# Nanobody substitutions against a metal-sensitive transcriptional regulator

Target, the metal-sensitive transcriptional regulator: MPTHQHHDVKKLCQRINRIEGQLGGIRKMLENDEPCDEIIVQLNSARAALQKISQIVLEDHLDYCVIEALRDREREPQVDSMKRALSQYTKMV

Starting nanobody, numbered sequentially: DVQLVESGGGLVQPGGSLRLSCAYSGSFDILEGVDWYRQAPGKERELVAGIDFGGYPGADSTNYADSVKGRFTISRDSAKNTVYLQMNSLKPEDTAVYYCNAEAFVGGKVSEYWGQGTQVTVSS

Here is the predicted structure of the unmutated complex.
């Protein structure tokens, strides 16, 4: 089954680039012995930014699966795909 | 909650310059970055430029759409809570409503915030 996710890839990749930059900043904070609580806040922010991306990917996938189920008339594969995506998302918690 | 207010738009002749400002305010733990988008009539909103606040002072990084590289510069003044978009060598194709967009860590989540937009018109 081809992958036809309706992702704004440019925006998602920009969000990834932002997280990469933030991780680089955290590395510099560690190298400079910055306060632990400030480093932890930055780590929490990076984690939350990844969760935002995962949420967007999940929502886009659910939208795609609904559209394909309406078009394909073979709804079982689309439901299974939705269940797999949801399972992966919940493991991030 | 984060609020964004754009300003600096207007009418300018081709080859001219404008400087847009995005003033941000409100409460947040970390401001992740600010982007400028634009939307021309009948077209999709497109990313123009972004500045990522890399979690450490002096670690900002910038990115630009190919159509504006070398003409537009994004920067920030943290003391004034403002991000700027310097637009030089403006073309009629740059005519659009320009929006600033911010991502901020607030209450354990990263959320996206939008301004109301400022009109830029490039016409002779």
């Amino acid at each position: 089954m081809p992958t036809h996710q309706h992702h704004d890839v440019k925006k998602l990749c920009q969000r990834i680039n932002r997280i990469e930059g933030q991780l680089g900043g955290i590395r510099k904070m560690l190298e400079n012995d910055e306060p632990c609580d400030e480093i932890i806040v930055q780590l929490n922010s990076a984690r939350a930014a990844l969760q935002k991306i995962s949420q967007i990917v999940l929502e886009d996938h659910l939208d795609y699966c609904v559209i394909e189920a309406l078009r394909d008339r073979e709804r079982e594969p689309q439901v299974d795909s939705m269940k797999r995506a949801l399972s992966q998302y919940t493991k991030m918690v | 909650d984060v609020q964004l207010v754009e300003s600096g738009g207007g009418l300018v002749q081709p080859g001219g310059s404008l400087r847009l400002s995005c003033a941000y305010s409100g409460s947040f733990d970390i401001l992740e970055g600010v982007d400028w988008y634009r939307q021309a009539p009948g077209k999709e909103r497109e990313l123009v430029a972004g500045i990522d606040f890399g979690g450490y002072p002096g670690a900002d990084s910038t990115n630009y759409a190919d159509s504006v590289k070398g003409r537009f510069t994004i920067s920030r003044d943290s003391a004034k809570n403002t991000v700027y978009l310097q637009m030089n060598s403006l073309k009629p194709e740059d005519t659009a409503v320009y929006y600033c967009n911010a991502e901020a860590f607030v209450g354990g989540k990263v959320s996206e915030y939008w301004g109301q937009g400022t009109q830029v018109t490039v016409s002779s």

Every structure and effect on binding here is computed, not measured.

## Trial 1: What happens with glycine in place of Ile30, leucine in place of Gly55, aspartate in place of Phe105 and aspartate in place of Glu112?

Result: Predicted binding is reduced, with no reliable pose. The starting design remains the parent, the best so far. Its Ile30 (CDR1) packs against target Val41 and Gln42, and its Phe105 (CDR3) against Asn44, Ser45 and Ala48. Removing both hydrophobic side chains may cost that packing.

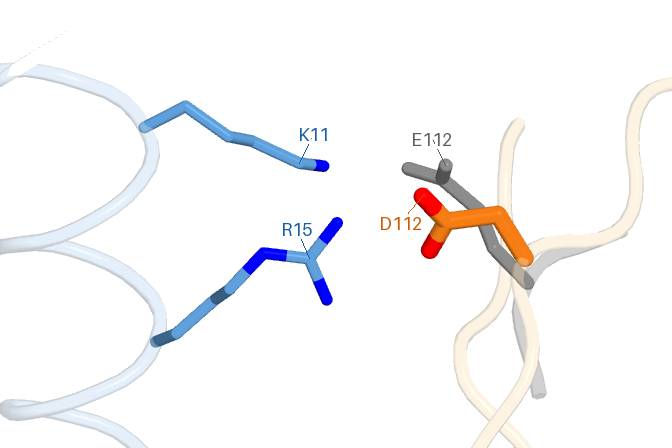
Aspartate in place of Glu112, overlaid on the parent's pose by target Lys11 and Arg15 (old side chain gray, new orange, target blue). The close-ups each come from a single predicted structure, whose polar contacts are dashed; the text goes by what most predictions agree on, which may be fewer bonds.

## Trial 2: What about arginine in place of Gly54, tryptophan in place of Tyr56, isoleucine in place of Phe105 and aspartate in place of Glu112?

Result: The parent stays, as predicted binding is reduced and placement is uncertain. In CDR2, Gly54 grazes target Gly21, Gln22 and Gly25, while Tyr56 lies against Gly25, Lys28, Met29 and Glu34. Enlarging both may crowd this helix.

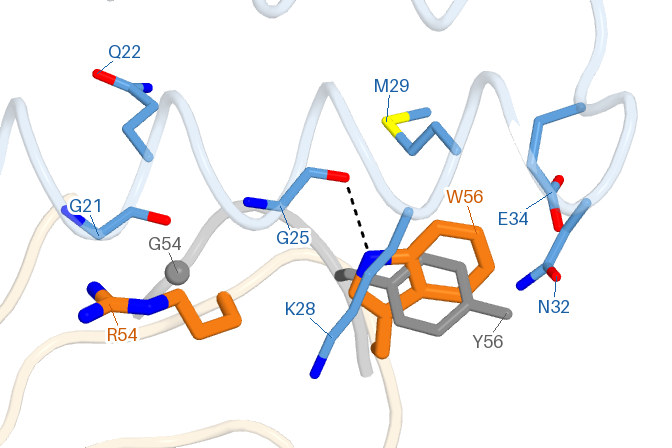
Tryptophan in place of Tyr56 and arginine in place of Gly54, near target Gly25, Lys28 and Met29.

## Trial 3: How do arginine in place of Gly50, serine in place of Gly54, phenylalanine in place of Tyr56 and alanine in place of Phe105 fare?

Result: This set is dropped, with reduced predicted binding and no dependable pose. Gly50 (CDR2) only brushes target Gln14, and arginine would add positive charge near an already basic helix. Alanine also gives up the ring at binder position 105.

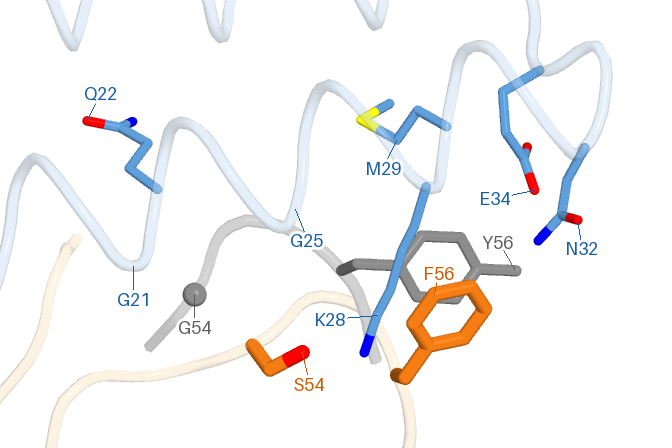
Phenylalanine in place of Tyr56 and serine in place of Gly54, overlaid on the parent's pose by target Gly25 and Met29.

## Trial 4: What follows from tryptophan in place of Ile30, proline in place of Tyr56, aspartate in place of Glu103 and glycine in place of Phe105?

Result: Predicted binding is reduced, no clear pose emerges, and the parent stands. Glu103 (CDR3) forms salt bridges with target Arg15 and Arg18, which a shorter acid may struggle to reach. Both CDR2 and CDR3 also lose an aromatic contact.

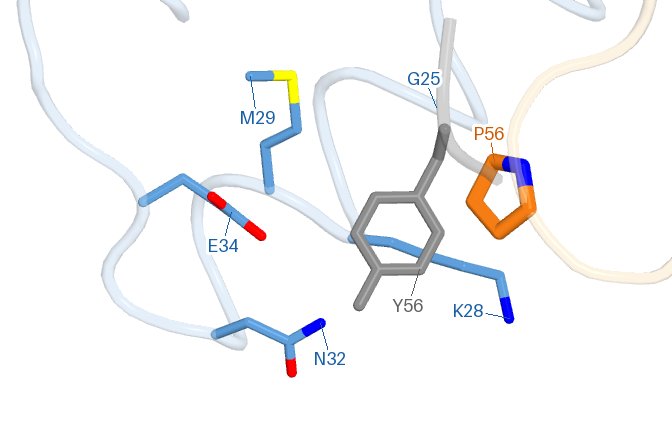
Proline in place of Tyr56, near target Lys28, Met29 and Asn32.

## Trial 5: What happens with arginine in place of Glu32, phenylalanine in place of Tyr56 and arginine in place of Lys109?

Result: Predicted binding is greatly improved, and this becomes the parent. Despite the charge reversal, Arg32 (CDR1) still packs on target Arg18 and hydrogen-bonds to Gln22 and Ser45. Phe56 rests on target Lys28, Met29 and Asn32, without the hydroxyl's hydrogen bond to Asn32. Arg109 (CDR3), like the lysine, hardly reaches target Ala48, and binder Asn101 loses its hydrogen bond to Lys11. These contacts do not explain the gain.

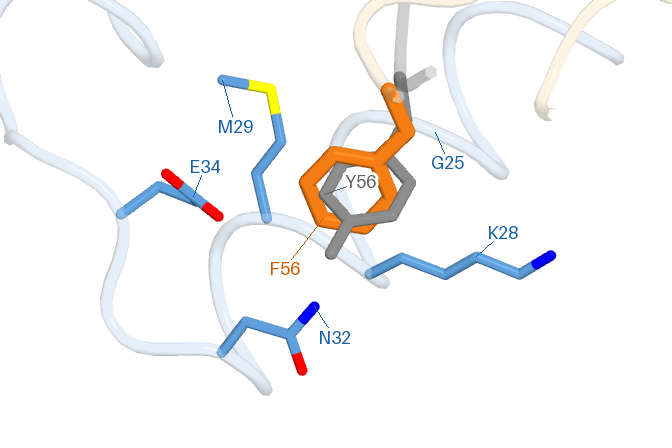
Phenylalanine in place of Tyr56, near target Lys28, Met29 and Asn32.

## Trial 6: What about glutamine in place of Val34, arginine in place of Gly108 and glutamine in place of Glu112?

Result: The parent is kept, since predicted binding is sharply reduced, with no trustworthy pose. Glu112 (CDR3) pairs with target Lys11 and Arg15, and neutral glutamine cannot form those salt bridges. Arginine at binder position 108 may also repel nearby target Arg47.

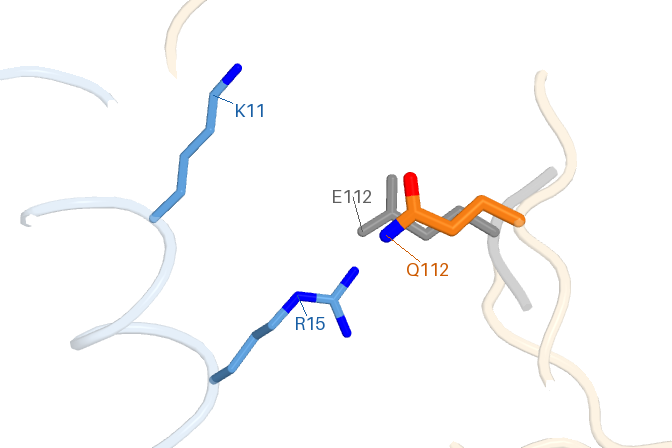
Glutamine in place of Glu112, near target Lys11 and Arg15.

## Trial 7: How do tyrosine in place of Asp35, serine in place of Asp52, valine in place of Phe105 and tyrosine in place of Val110 fare?

Result: Predicted binding is reduced, so none is kept. Asp35 (CDR1) and Asp52 (CDR2) both give up salt bridges to target Arg18, and Val105 packs only on Ser45. Tyr110 (CDR3) adds a hydrogen bond to target Arg15 and packing on Lys52, apparently too little to compensate.

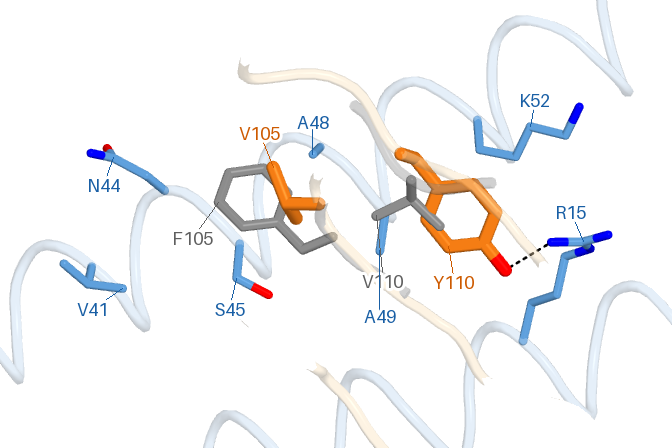
Tyrosine in place of Val110 and valine in place of Phe105, near target Arg15, Ser45 and Ala48.

## Trial 8: What follows from proline in place of Arg32, proline in place of Asp35, tyrosine in place of Phe105 and leucine in place of Gly108?

Result: Predicted binding is much reduced, without a credible pose, and the parent stays. The prolines remove side chains that hydrogen-bond to target Gln14, Gln22 and Ser45, and may distort CDR1.

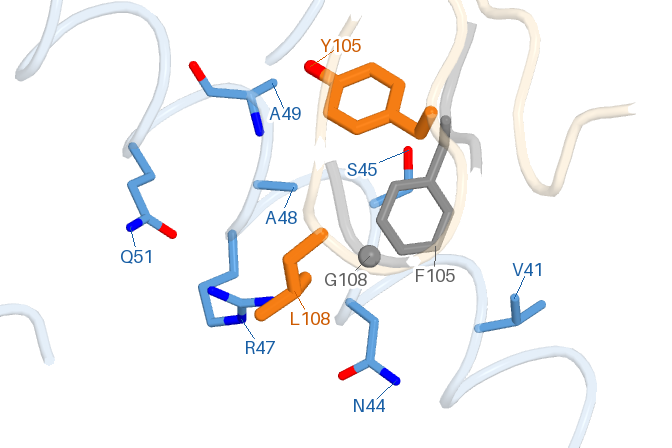
Tyrosine in place of Phe105 and leucine in place of Gly108, overlaid on the parent's pose by target Asn44, Arg47 and Ala48.

## Trial 9: What happens with serine in place of Ile30, glutamine in place of Asp52, isoleucine in place of Glu103 and leucine in place of Arg109?

Result: The variant is set aside, its predicted binding greatly reduced and its pose unresolved. Neutralizing Asp52 and Glu103 strips charge partners from target Arg18 and Arg15, while serine offers Val41 little hydrophobic surface.

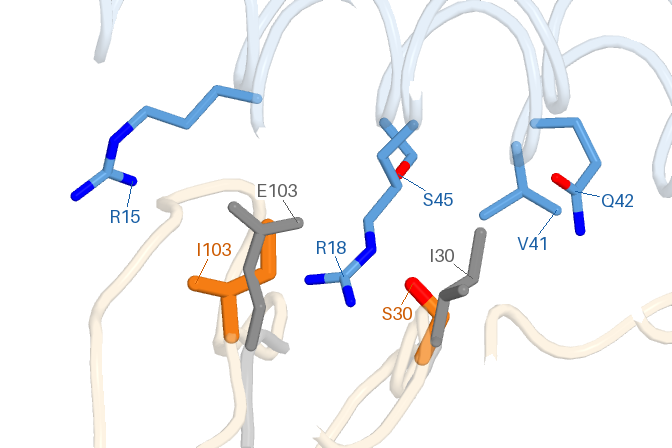
Isoleucine in place of Glu103 and serine in place of Ile30, overlaid on the parent's pose by target Arg15, Arg18 and Val41.

## Trial 10: What about methionine in place of Ile51, tyrosine in place of Phe56 and isoleucine in place of Phe105?

Result: Predicted binding is reduced, leaving the parent in place. Tyr56 now packs only on target Met29, and Ile105 only on Ser45, while position 51 (CDR2) stays marginal. The thinner packing seems to outweigh gains elsewhere, including a hydrogen bond from framework Tyr37 to target Gln14.

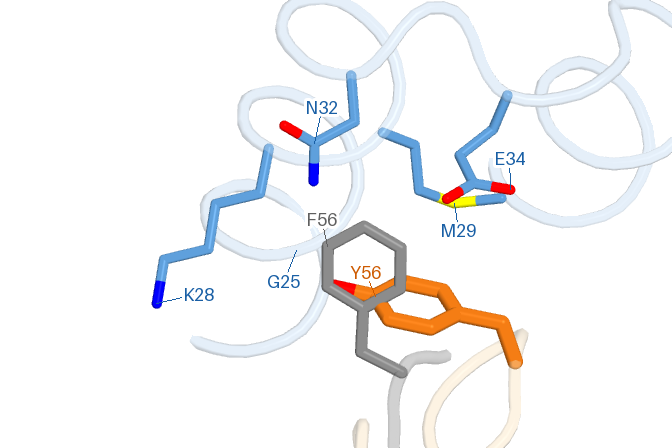
Tyrosine in place of Phe56, near target Lys28, Met29 and Asn32.

## Trial 11: How do tryptophan in place of Gly33, leucine in place of Asp35, tyrosine in place of Phe56 and tyrosine in place of Glu112 fare?

Result: No firm pose appears and predicted binding is sharply reduced, so the parent holds. Acids serving target Lys11, Arg15 and Arg18 disappear, and tryptophan in CDR1 may crowd Arg18.

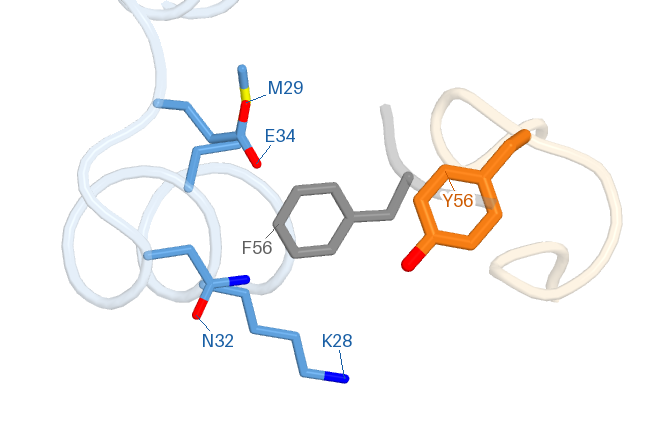
Tyrosine in place of Phe56, overlaid on the parent's pose by target Lys28 and Met29.

## Trial 12: What follows from glutamine in place of Asp35, methionine in place of Phe56 and histidine in place of Arg109?

Result: These are discarded, with predicted binding much reduced and placement unreliable. Glutamine can hydrogen-bond but lacks Asp35's charge for target Arg18. Flexible methionine may cover target Lys28 and Met29 less well than a ring.

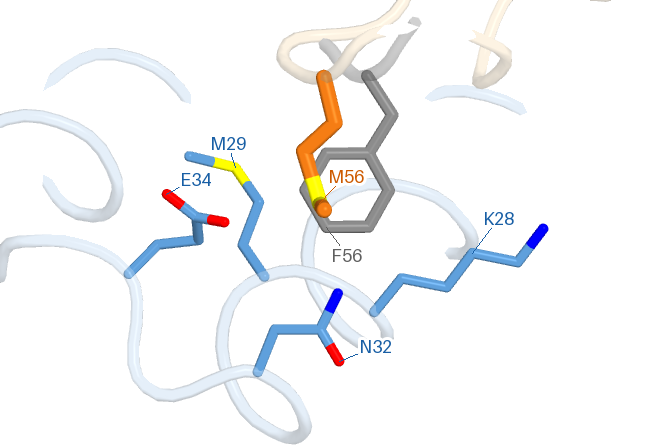
Methionine in place of Phe56, near target Lys28 and Met29.

## Trial 13: What happens with isoleucine in place of Arg32, glutamine in place of Asp52, aspartate in place of Glu103 and glutamate in place of Val110?

Result: Predicted binding is greatly reduced, with no convincing pose, and the parent continues. Isoleucine cannot reproduce Arg32's hydrogen bonds, and the acids around target Arg18 are neutralized or shortened. Glutamate probably suits target Ala48 and Ala49 less than valine does.

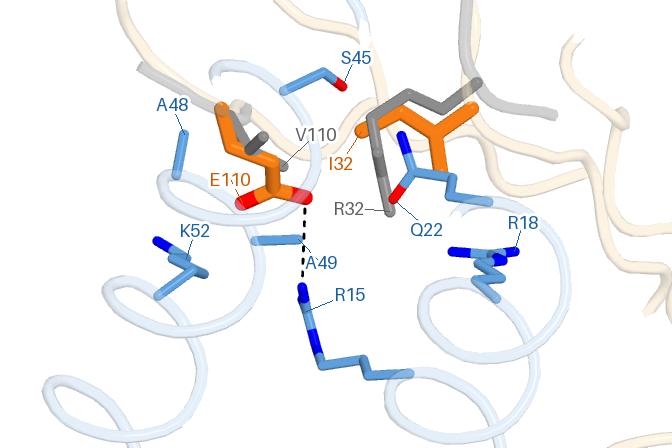
Glutamate in place of Val110 and isoleucine in place of Arg32, near target Gln22, Ser45 and Ala49.

## Trial 14: What about phenylalanine in place of Ile51, aspartate in place of Asn101, tyrosine in place of Phe105 and aspartate in place of Glu112?

Result: Predicted binding is improved, and this variant takes over as parent. Asn101 (CDR3) scarcely met target Lys11, whereas Asp101 forms a salt bridge with it, a plausible contributor. Tyr105 preserves the ring's packing, Asp112 keeps the bridges to target Lys11 and Arg15, and Phe51 stays peripheral. Framework Asn63 gains a hydrogen bond to target Gln14. Tyr105 and Asp112 also appeared in losing sets, so a set's outcome does not judge each substitution.

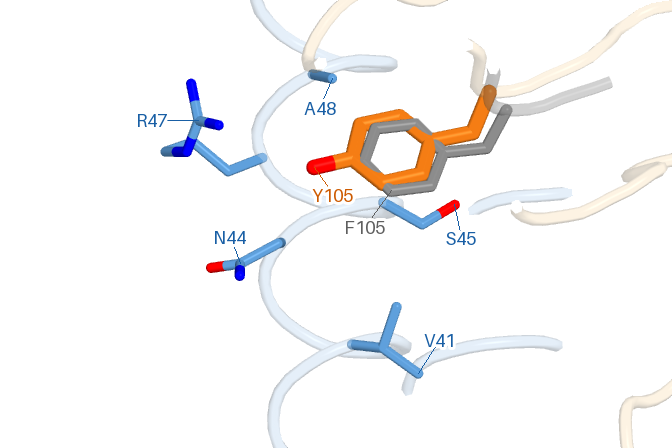
Tyrosine in place of Phe105, near target Asn44, Ser45 and Ala48.

## Trial 15: How do phenylalanine in place of Arg32, proline in place of Asp35 and serine in place of Val110 fare?

Result: The parent remains, as predicted binding is sharply reduced and the pose is uncertain. CDR1 loses its polar links to target Gln14, Arg18, Gln22 and Ser45. Serine likely packs less well than valine against target Ala48, Ala49 and Lys52.

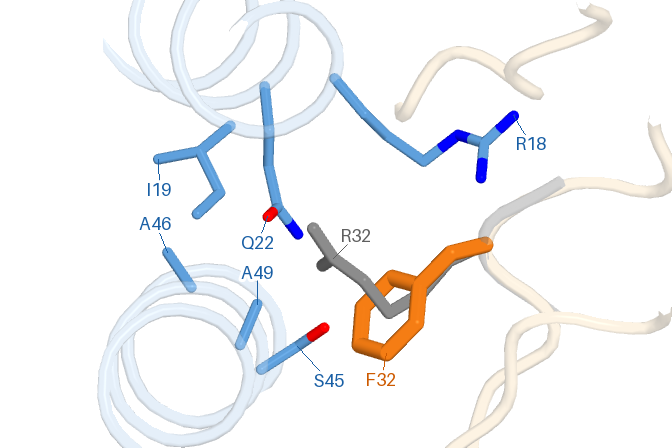
Phenylalanine in place of Arg32, overlaid on the parent's pose by target Arg18, Gln22 and Ser45.

## Trial 16: What follows from leucine in place of Phe51, glutamate in place of Asp52, arginine in place of Gly54 and leucine in place of Phe56?

Result: Predicted binding is reduced, and the set is dropped. Glu52 keeps the charge but loses the salt bridge to target Arg18, suggesting that length matters. Leu56 makes no lasting contact. Arg54's packing on target Gly21 and Asp35's new bridge to Lys11 apparently fall short of compensating.

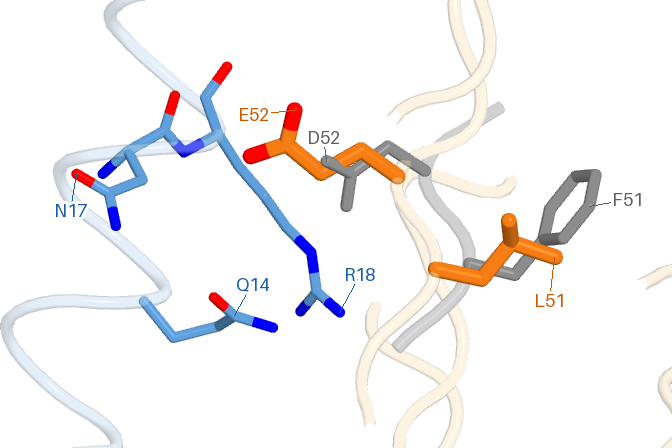
Glutamate in place of Asp52 and leucine in place of Phe51, near target Gln14 and Arg18.

## What does this target want from a binder?

The best design comes from trial 14 and carries trial 5's substitutions too. Its predicted binding is greatly improved over the start, and its interface is modelled with moderate confidence.

Final sequence: DVQLVESGGGLVQPGGSLRLSCAYSGSFDILRGVDWYRQAPGKERELVAGFDFGGFPGADSTNYADSVKGRFTISRDSAKNTVYLQMNSLKPEDTAVYYCDAEAYVGGRVSDYWGQGTQVTVSS

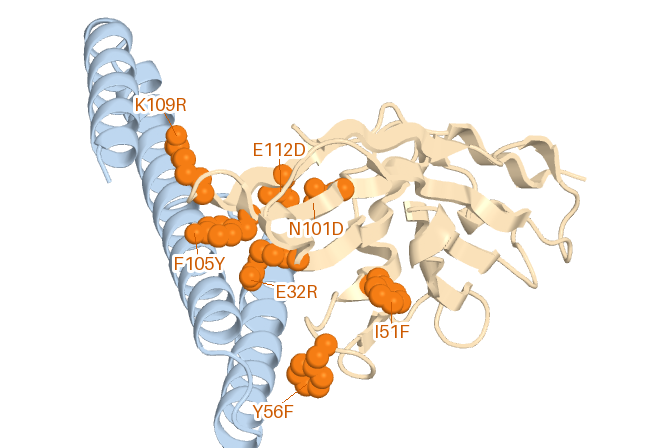
The final complex, target pale blue and binder pale orange, with side chains changed from the start as orange spheres.

The predictions favor acids facing the target's basic helix: binder Asp35 and Asp52 for Arg18, Glu103 for Arg15 and Arg18, Asp101 for Lys11, and Asp112 for Lys11 and Arg15. Binder Arg32 supplies hydrogen bonds to target Gln22 and Ser45, while framework Tyr37, Leu47 and Asn63 engage Lys11 or Gln14.

For packing, they favor aromatic rings at binder position 56, against target Gly25, Lys28 and Met29, and at 105, against Asn44, Ser45 and Ala48. Hydrophobic Ile30 and Val110 cover target Val41 and Ala48/Ala49, respectively.

They disfavor neutralizing the acids, changing the length of Asp52 or Glu103, removing either ring, and putting proline in CDR1. Every trial combined substitutions, so these preferences are inferences.